Client: The target is the UPF0235 protein BSF38_05533, from Planctomycetota. Its site spans helices, strands and nearby loops.

The target sequence is: MIELTQAKNGVIVPVNAQPGARRNAIVGERAGAIRVAVTAAPDKGKANAAILELLAEALECRPSEIGLVSGETARQKRVLLVGLTVDEAARRIARALPASEPSSPAAGSS

The starting minibinder, 74 residues long, is: QRKFTEEEIEDIREMFFILQSEYNKKFEKKGIKISIEKAYSIYMFFVRKIKKPGEVEKVYEEYKKFLEKILENN

How do they fit together?

Consultant: All structures and binding changes here are computed predictions, not measurements. The binder's first helix runs from Glu10, paired with target Arg78, past Phe17 to Glu28, paired with target Arg62. Its second helix sets Ile36 and Tyr40 against the target helix carrying Leu52.

Client: What happens on changing the binder's tyrosine 40 to histidine?

Consultant: This is predicted to diminish binding. Tyr40 lies against target Gly45, Asn48, Leu52 and Leu68 and hydrogen-bonds to Asn48. Histidine reaches only Asn48 and Leu52, without that bond, and some packing by the binder's first helix also disappears. The smaller ring probably cannot span this patch.

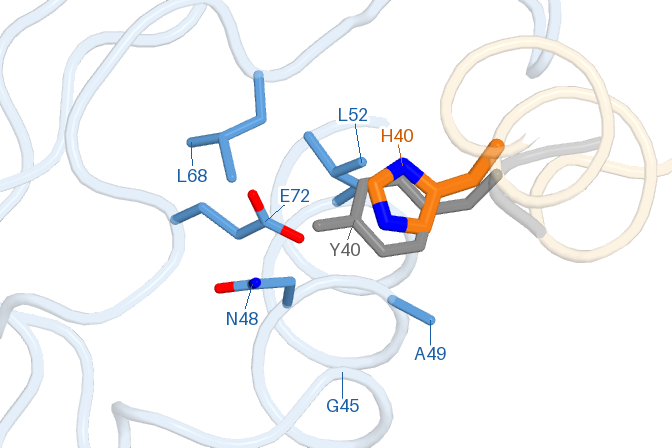
Tyrosine 40 to histidine beside target Asn48, Leu52 and Leu68, with the old side chain gray, the new one orange and target residues blue. Throughout, dashed lines are the polar contacts of just the one model drawn; the text follows the consensus of the predictions, so the two can differ.

Client: And isoleucine 18 to arginine with tyrosine 43 to methionine?

Consultant: The mutant ranks worse than the start. Ile18 rests on target Asn9 and Val82, whereas arginine only grazes Asn9. Methionine lacks the hydroxyl for Tyr43's hydrogen bond to the backbone of target Leu68 and finds no lasting partner. Either loss could be responsible.

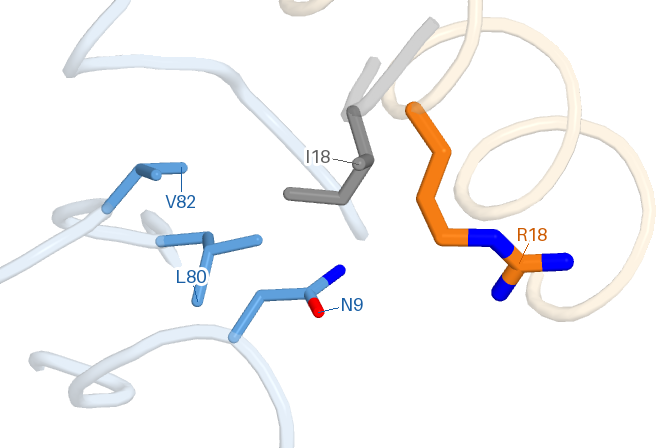
Isoleucine 18 to arginine, with target Asn9, Leu80 and Val82.

Client: What about glutamate 14 to isoleucine with glutamate 37 to proline?

Consultant: The modelled interface improves, making this the running best. Position 14 trades a hydrogen bond to target Asn9 and contact with Leu80 for nonpolar packing against Val69. Position 37 gives up a salt bridge to target Lys46, keeps Ala49 and adds Glu53. The new packing may outweigh the polar losses, but neither substitution can be credited alone.

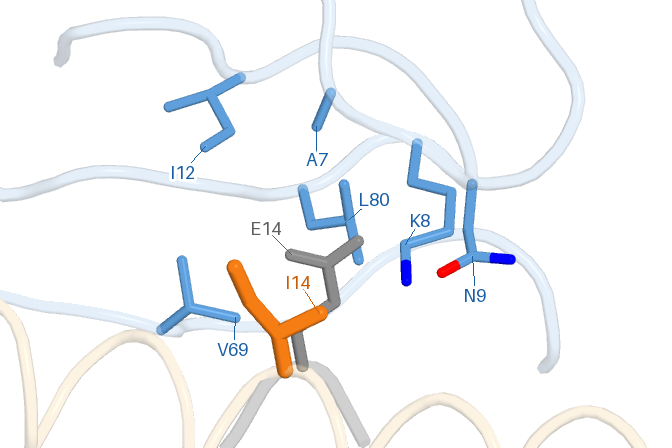
Glutamate 14 to isoleucine, with target Asn9, Val69 and Leu80.

Client: From there, what does isoleucine 18 to glycine do?

Consultant: It is predicted to bind far more weakly. Ile18 leans on target Asn9, which glycine hardly reaches. That small loss doesn't explain so large a drop; glycine's flexibility may also unsettle the first helix.

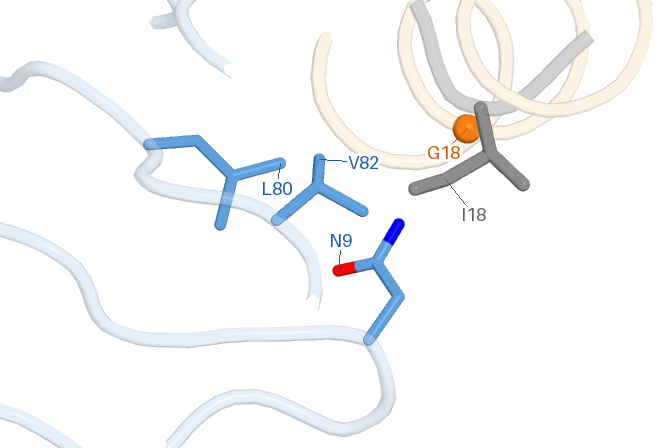
Isoleucine 18 to glycine, near target Asn9, Leu80 and Val82.

Client: How about isoleucine 36 to methionine with proline 37 to glutamate?

Consultant: The ranking is about the same, so the running best stays. Methionine covers target Leu52, Glu53 and Pro63 as isoleucine does, suggesting that another sizeable hydrophobic side chain can serve. The restored glutamate keeps target Ala49 but loses Glu53, so proline looks dispensable, at least alongside Met36.

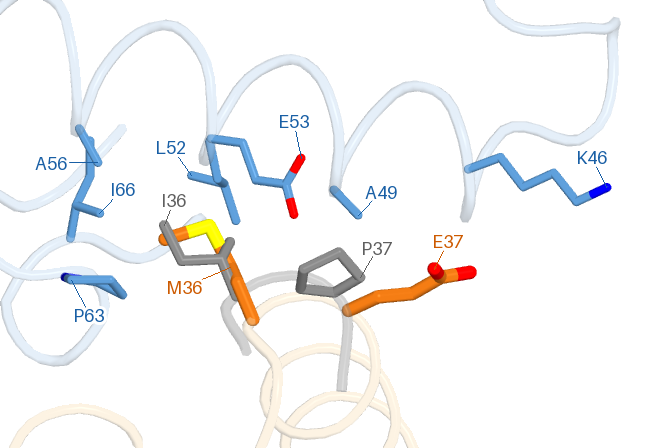
Isoleucine 36 to methionine and proline 37 to glutamate, with target Ala49, Leu52, Glu53 and Pro63.

Client: What follows from glutamate 10 to lysine?

Consultant: The modelled interface deteriorates sharply. Glu10, in the first helix, forms a salt bridge with target Arg78 and sits against Val69 and Ser70. Lysine only brushes Val69 and Arg78, plausibly because its positive charge now faces another positive charge.

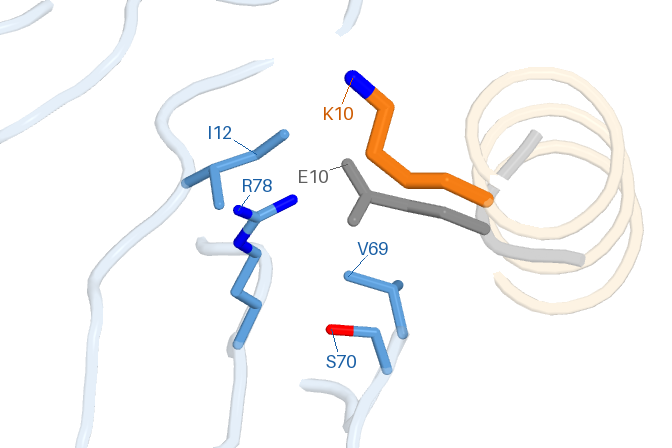
Glutamate 10 to lysine, with target Val69, Ser70 and Arg78.

Client: And methionine 44 to asparagine?

Consultant: It ranks worse than the running best. Met44 extends from the second helix to lie against target Glu72, which the shorter asparagine scarcely meets in this model. The likely cost is packing lost with nothing to replace it.

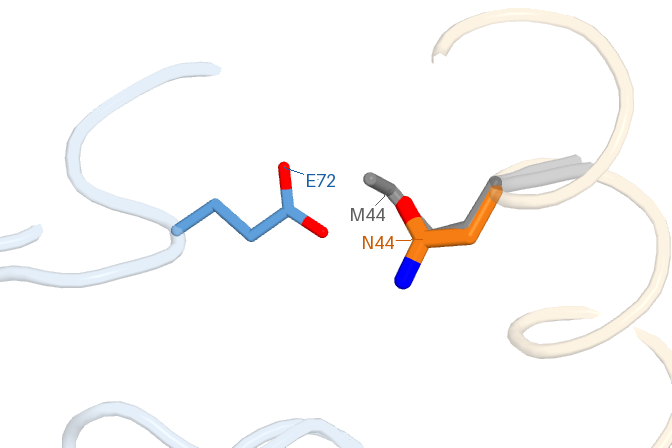
Methionine 44 to asparagine, beside target Glu72.

Client: What if glutamate 10 to lysine comes with serine 21 to tyrosine?

Consultant: The pair is predicted to diminish binding greatly. It removes both the partner of target Arg78 and the small serine that hydrogen-bonds to the backbone of target Ser64. The mutant cannot be placed reliably, so its contacts are unknown. Lys10 alone already ranks far worse, leaving tyrosine's share unclear.

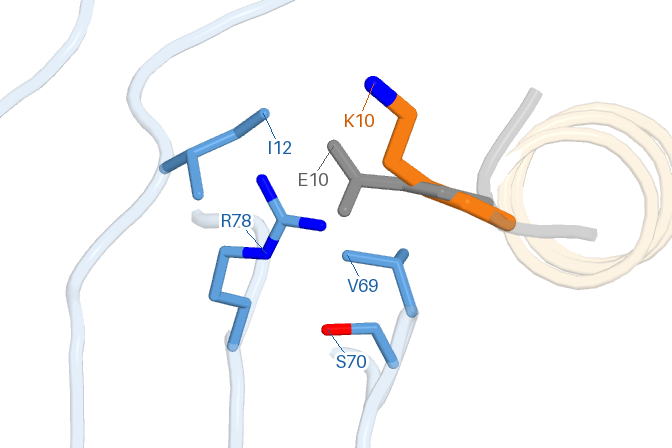
Glutamate 10 to lysine in the double mutant, with target Val69, Ser70 and Arg78.

Client: How does isoleucine 14 to leucine fare?

Consultant: It ranks far worse. The side chain's contact moves from target Val69 to Leu80. These isomers are similarly hydrophobic but branch at different points, so shape may matter here, though the contacts hardly account for the size of the change.

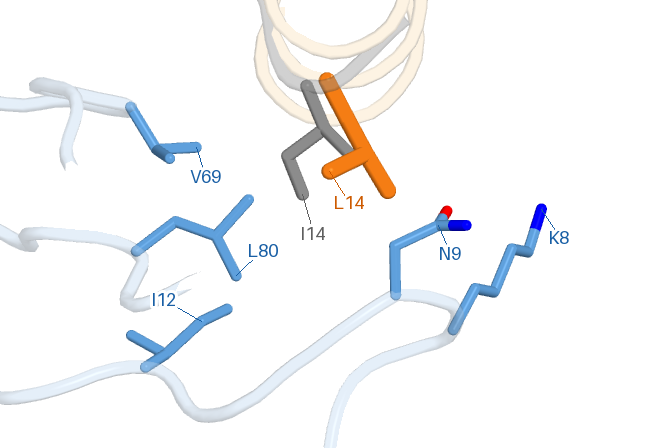
Isoleucine 14 to leucine, near target Ile12, Val69 and Leu80.

Client: What about isoleucine 18 to phenylalanine with isoleucine 36 to asparagine?

Consultant: This mutant is predicted to bind more weakly. Phe18 keeps target Asn9 and adds Leu80 and Val82, and new hydrogen bonds form elsewhere with target Ser64 and Glu65. However, Asn36 retains only target Pro63, losing Leu52 and Glu53, while binder Pro37 leaves target Ala49 and Glu53. The second helix's losses seem to outweigh the first helix's gains.

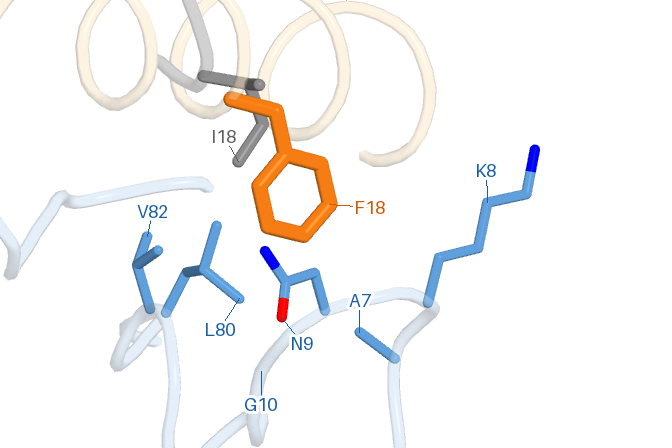
Isoleucine 18 to phenylalanine, with target Asn9, Leu80 and Val82.

Client: And isoleucine 9 to tryptophan?

Consultant: That is predicted to boost binding, and it joins the running best. Ile9, in the first helix, only skims target Val69, and tryptophan has no consistent contact with the target at all. The contacts leave this gain unexplained.

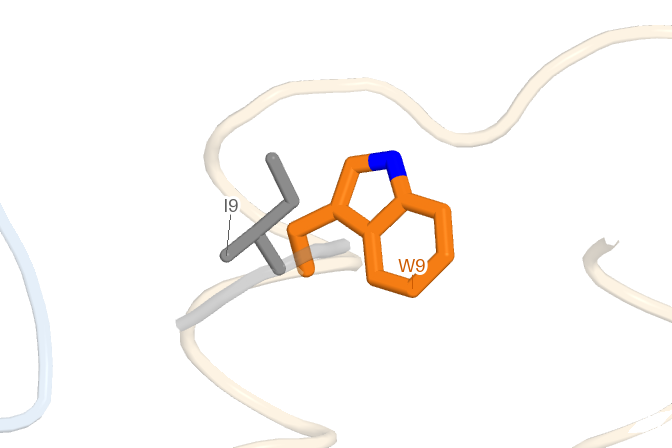
Isoleucine 9 to tryptophan, with no target residue close enough to be drawn.

Client: With Trp9 in place, what does isoleucine 36 to asparagine do alone?

Consultant: The modelled interface deteriorates severely. Isoleucine's packing against target Leu52, Glu53 and Pro63 gives way to glancing contact with Pro63 and Ser64. Binder Ile18 and Pro37 also lose contacts, and Ser21 loses its hydrogen bond. This suggests that hydrophobic bulk at position 36 helps seat both helices.

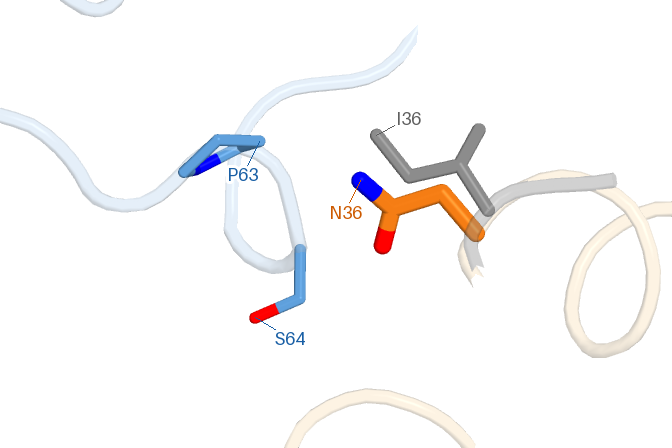
Isoleucine 36 to asparagine near target Pro63 and Ser64, with the old binder laid onto the new pose.

Client: How about glutamate 10 to asparagine with isoleucine 18 to threonine?

Consultant: Together they rank far worse. Neutral asparagine cannot replace the salt bridge to target Arg78, and threonine offers less nonpolar surface where Ile18 meets target Asn9 and Val82. Both are inferences from the old contacts, since the mutant's position on the target is uncertain.

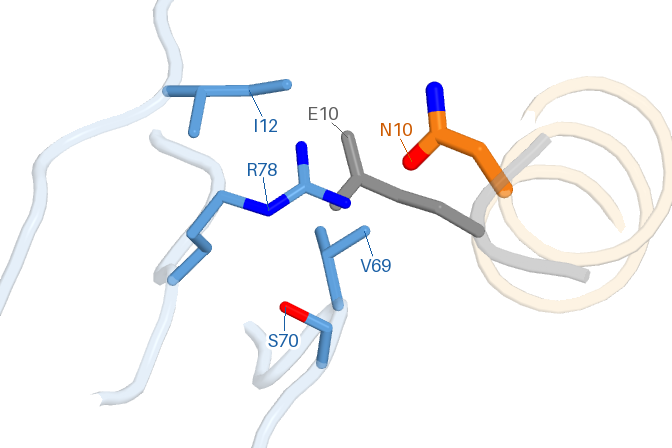
Glutamate 10 to asparagine, with target Val69, Ser70 and Arg78.

Client: What comes of isoleucine 14 to alanine with phenylalanine 17 to serine?

Consultant: The mutant is predicted to bind much more weakly. In the running best, Ile14 covers target Val69 and Leu80, while Phe17 lies across target Glu65, Ile66, Gly67 and Val82. Both small replacements make only faint contact, and binder Ile18 loses target Val82. Binder Tyr40 gains target Ala49, apparently too little to offset uncovering the largely nonpolar strands.

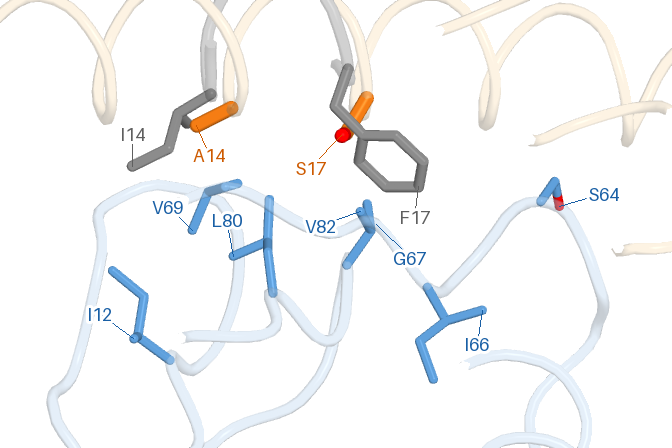
Isoleucine 14 to alanine and phenylalanine 17 to serine, with target Gly67, Val69, Leu80 and Val82.

Client: And serine 21 to lysine with proline 37 to lysine?

Consultant: They rank much worse. Before the substitutions, Ser21 bonds to the backbone of target Ser64, and Pro37 fits against target Ala49 and Glu53. Long, charged side chains may be awkward at these close approaches, but there is no trustworthy bound arrangement to show it, and their effects cannot be separated.

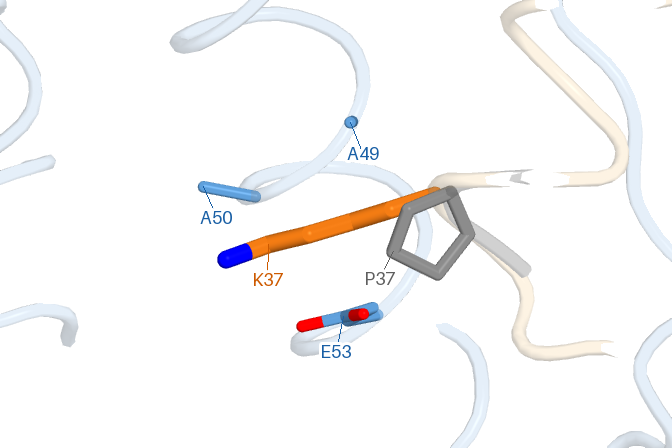
Proline 37 to lysine, with target Ala49, Ala50 and Glu53.

Client: What does asparagine 24 to isoleucine do?

Consultant: This mutant is predicted to bind more tightly and becomes the running best. Asn24, in the first helix, touches target Ser64; isoleucine also reaches Pro63, whose nonpolar ring probably suits it. Elsewhere, binder Phe17 picks up target Ser64, and binder Tyr40 picks up target Ala49.

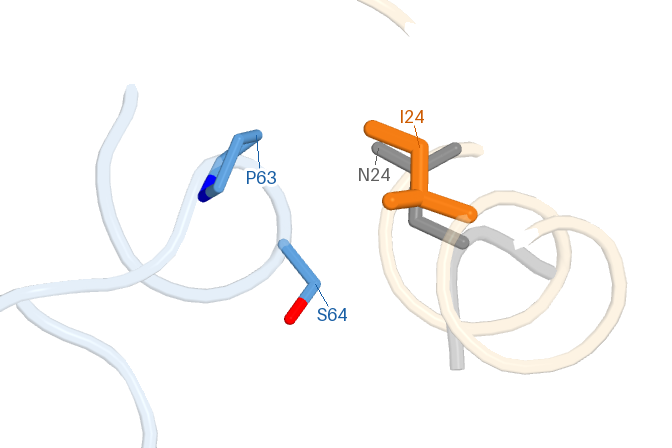
Asparagine 24 to isoleucine, beside target Pro63 and Ser64.

Client: And methionine 44 to asparagine on this background?

Consultant: Predicted binding is essentially unchanged, so the running best keeps methionine. This time asparagine hydrogen-bonds to target Glu72, which may compensate for methionine's packing there. The earlier mutant lacks that bond and ranks worse, so a substitution's effect can depend on the design around it.

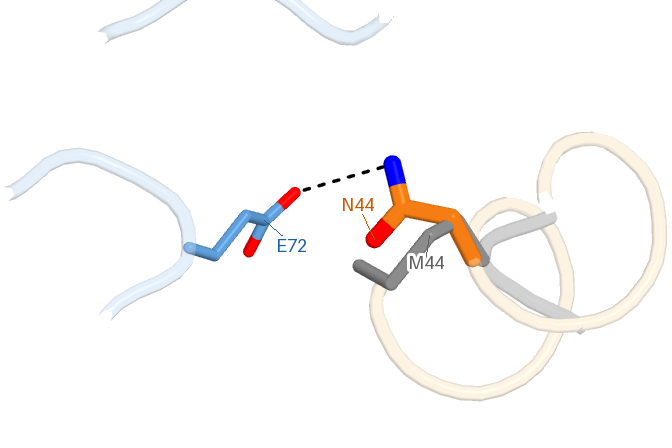
Methionine 44 to asparagine, shown with target Glu72.

Client: Which design is best overall?

Consultant: The one combining isoleucine 9 to tryptophan, glutamate 14 to isoleucine, asparagine 24 to isoleucine and glutamate 37 to proline. It ranks far better than the start, and its interface is predicted with confidence.

Its sequence is: QRKFTEEEWEDIRIMFFILQSEYIKKFEKKGIKISIPKAYSIYMFFVRKIKKPGEVEKVYEEYKKFLEKILENN

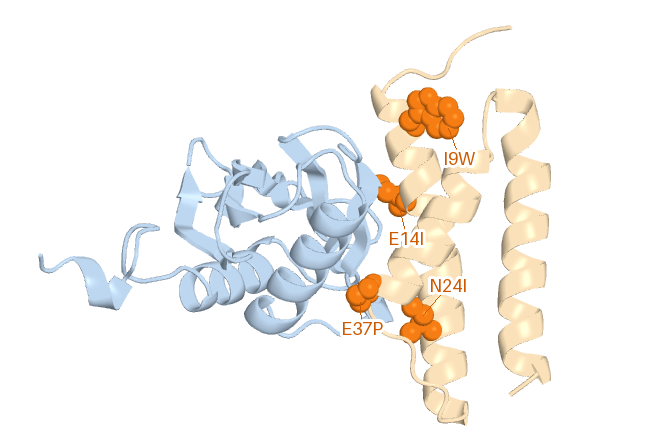
The whole final complex, with the target pale blue, the binder pale orange and side chains that differ from the start as orange spheres.

Client: So what does this target want from a binder?

Consultant: On the binder's first helix, the predictions favor a hydrophobic stripe with acidic ends. Glu10 pairs with target Arg78 and Glu28 with target Arg62, although position 28 is never varied. Between them, Ile14, Phe17 and Ile18 cover the target's strands around Val69, Gly67 and Val82, small Ser21 bonds to the backbone of target Ser64, and Ile24 meets target Pro63. Trp9 is also favored, for no evident contact reason.

On the second helix, they favor a sizeable hydrophobic residue at 36 against target Leu52 and Pro63, and tyrosine at 40 bridging target Asn48 and Leu68. Binder Tyr43 adds a bond to the target backbone, though its contribution is not isolated. Positions 37 and 44 allow some latitude, depending on context.

The predictions argue against lysine at 10, leucine at 14, glycine at 18, asparagine at 36, histidine at 40, and shrinking 14 and 17 together.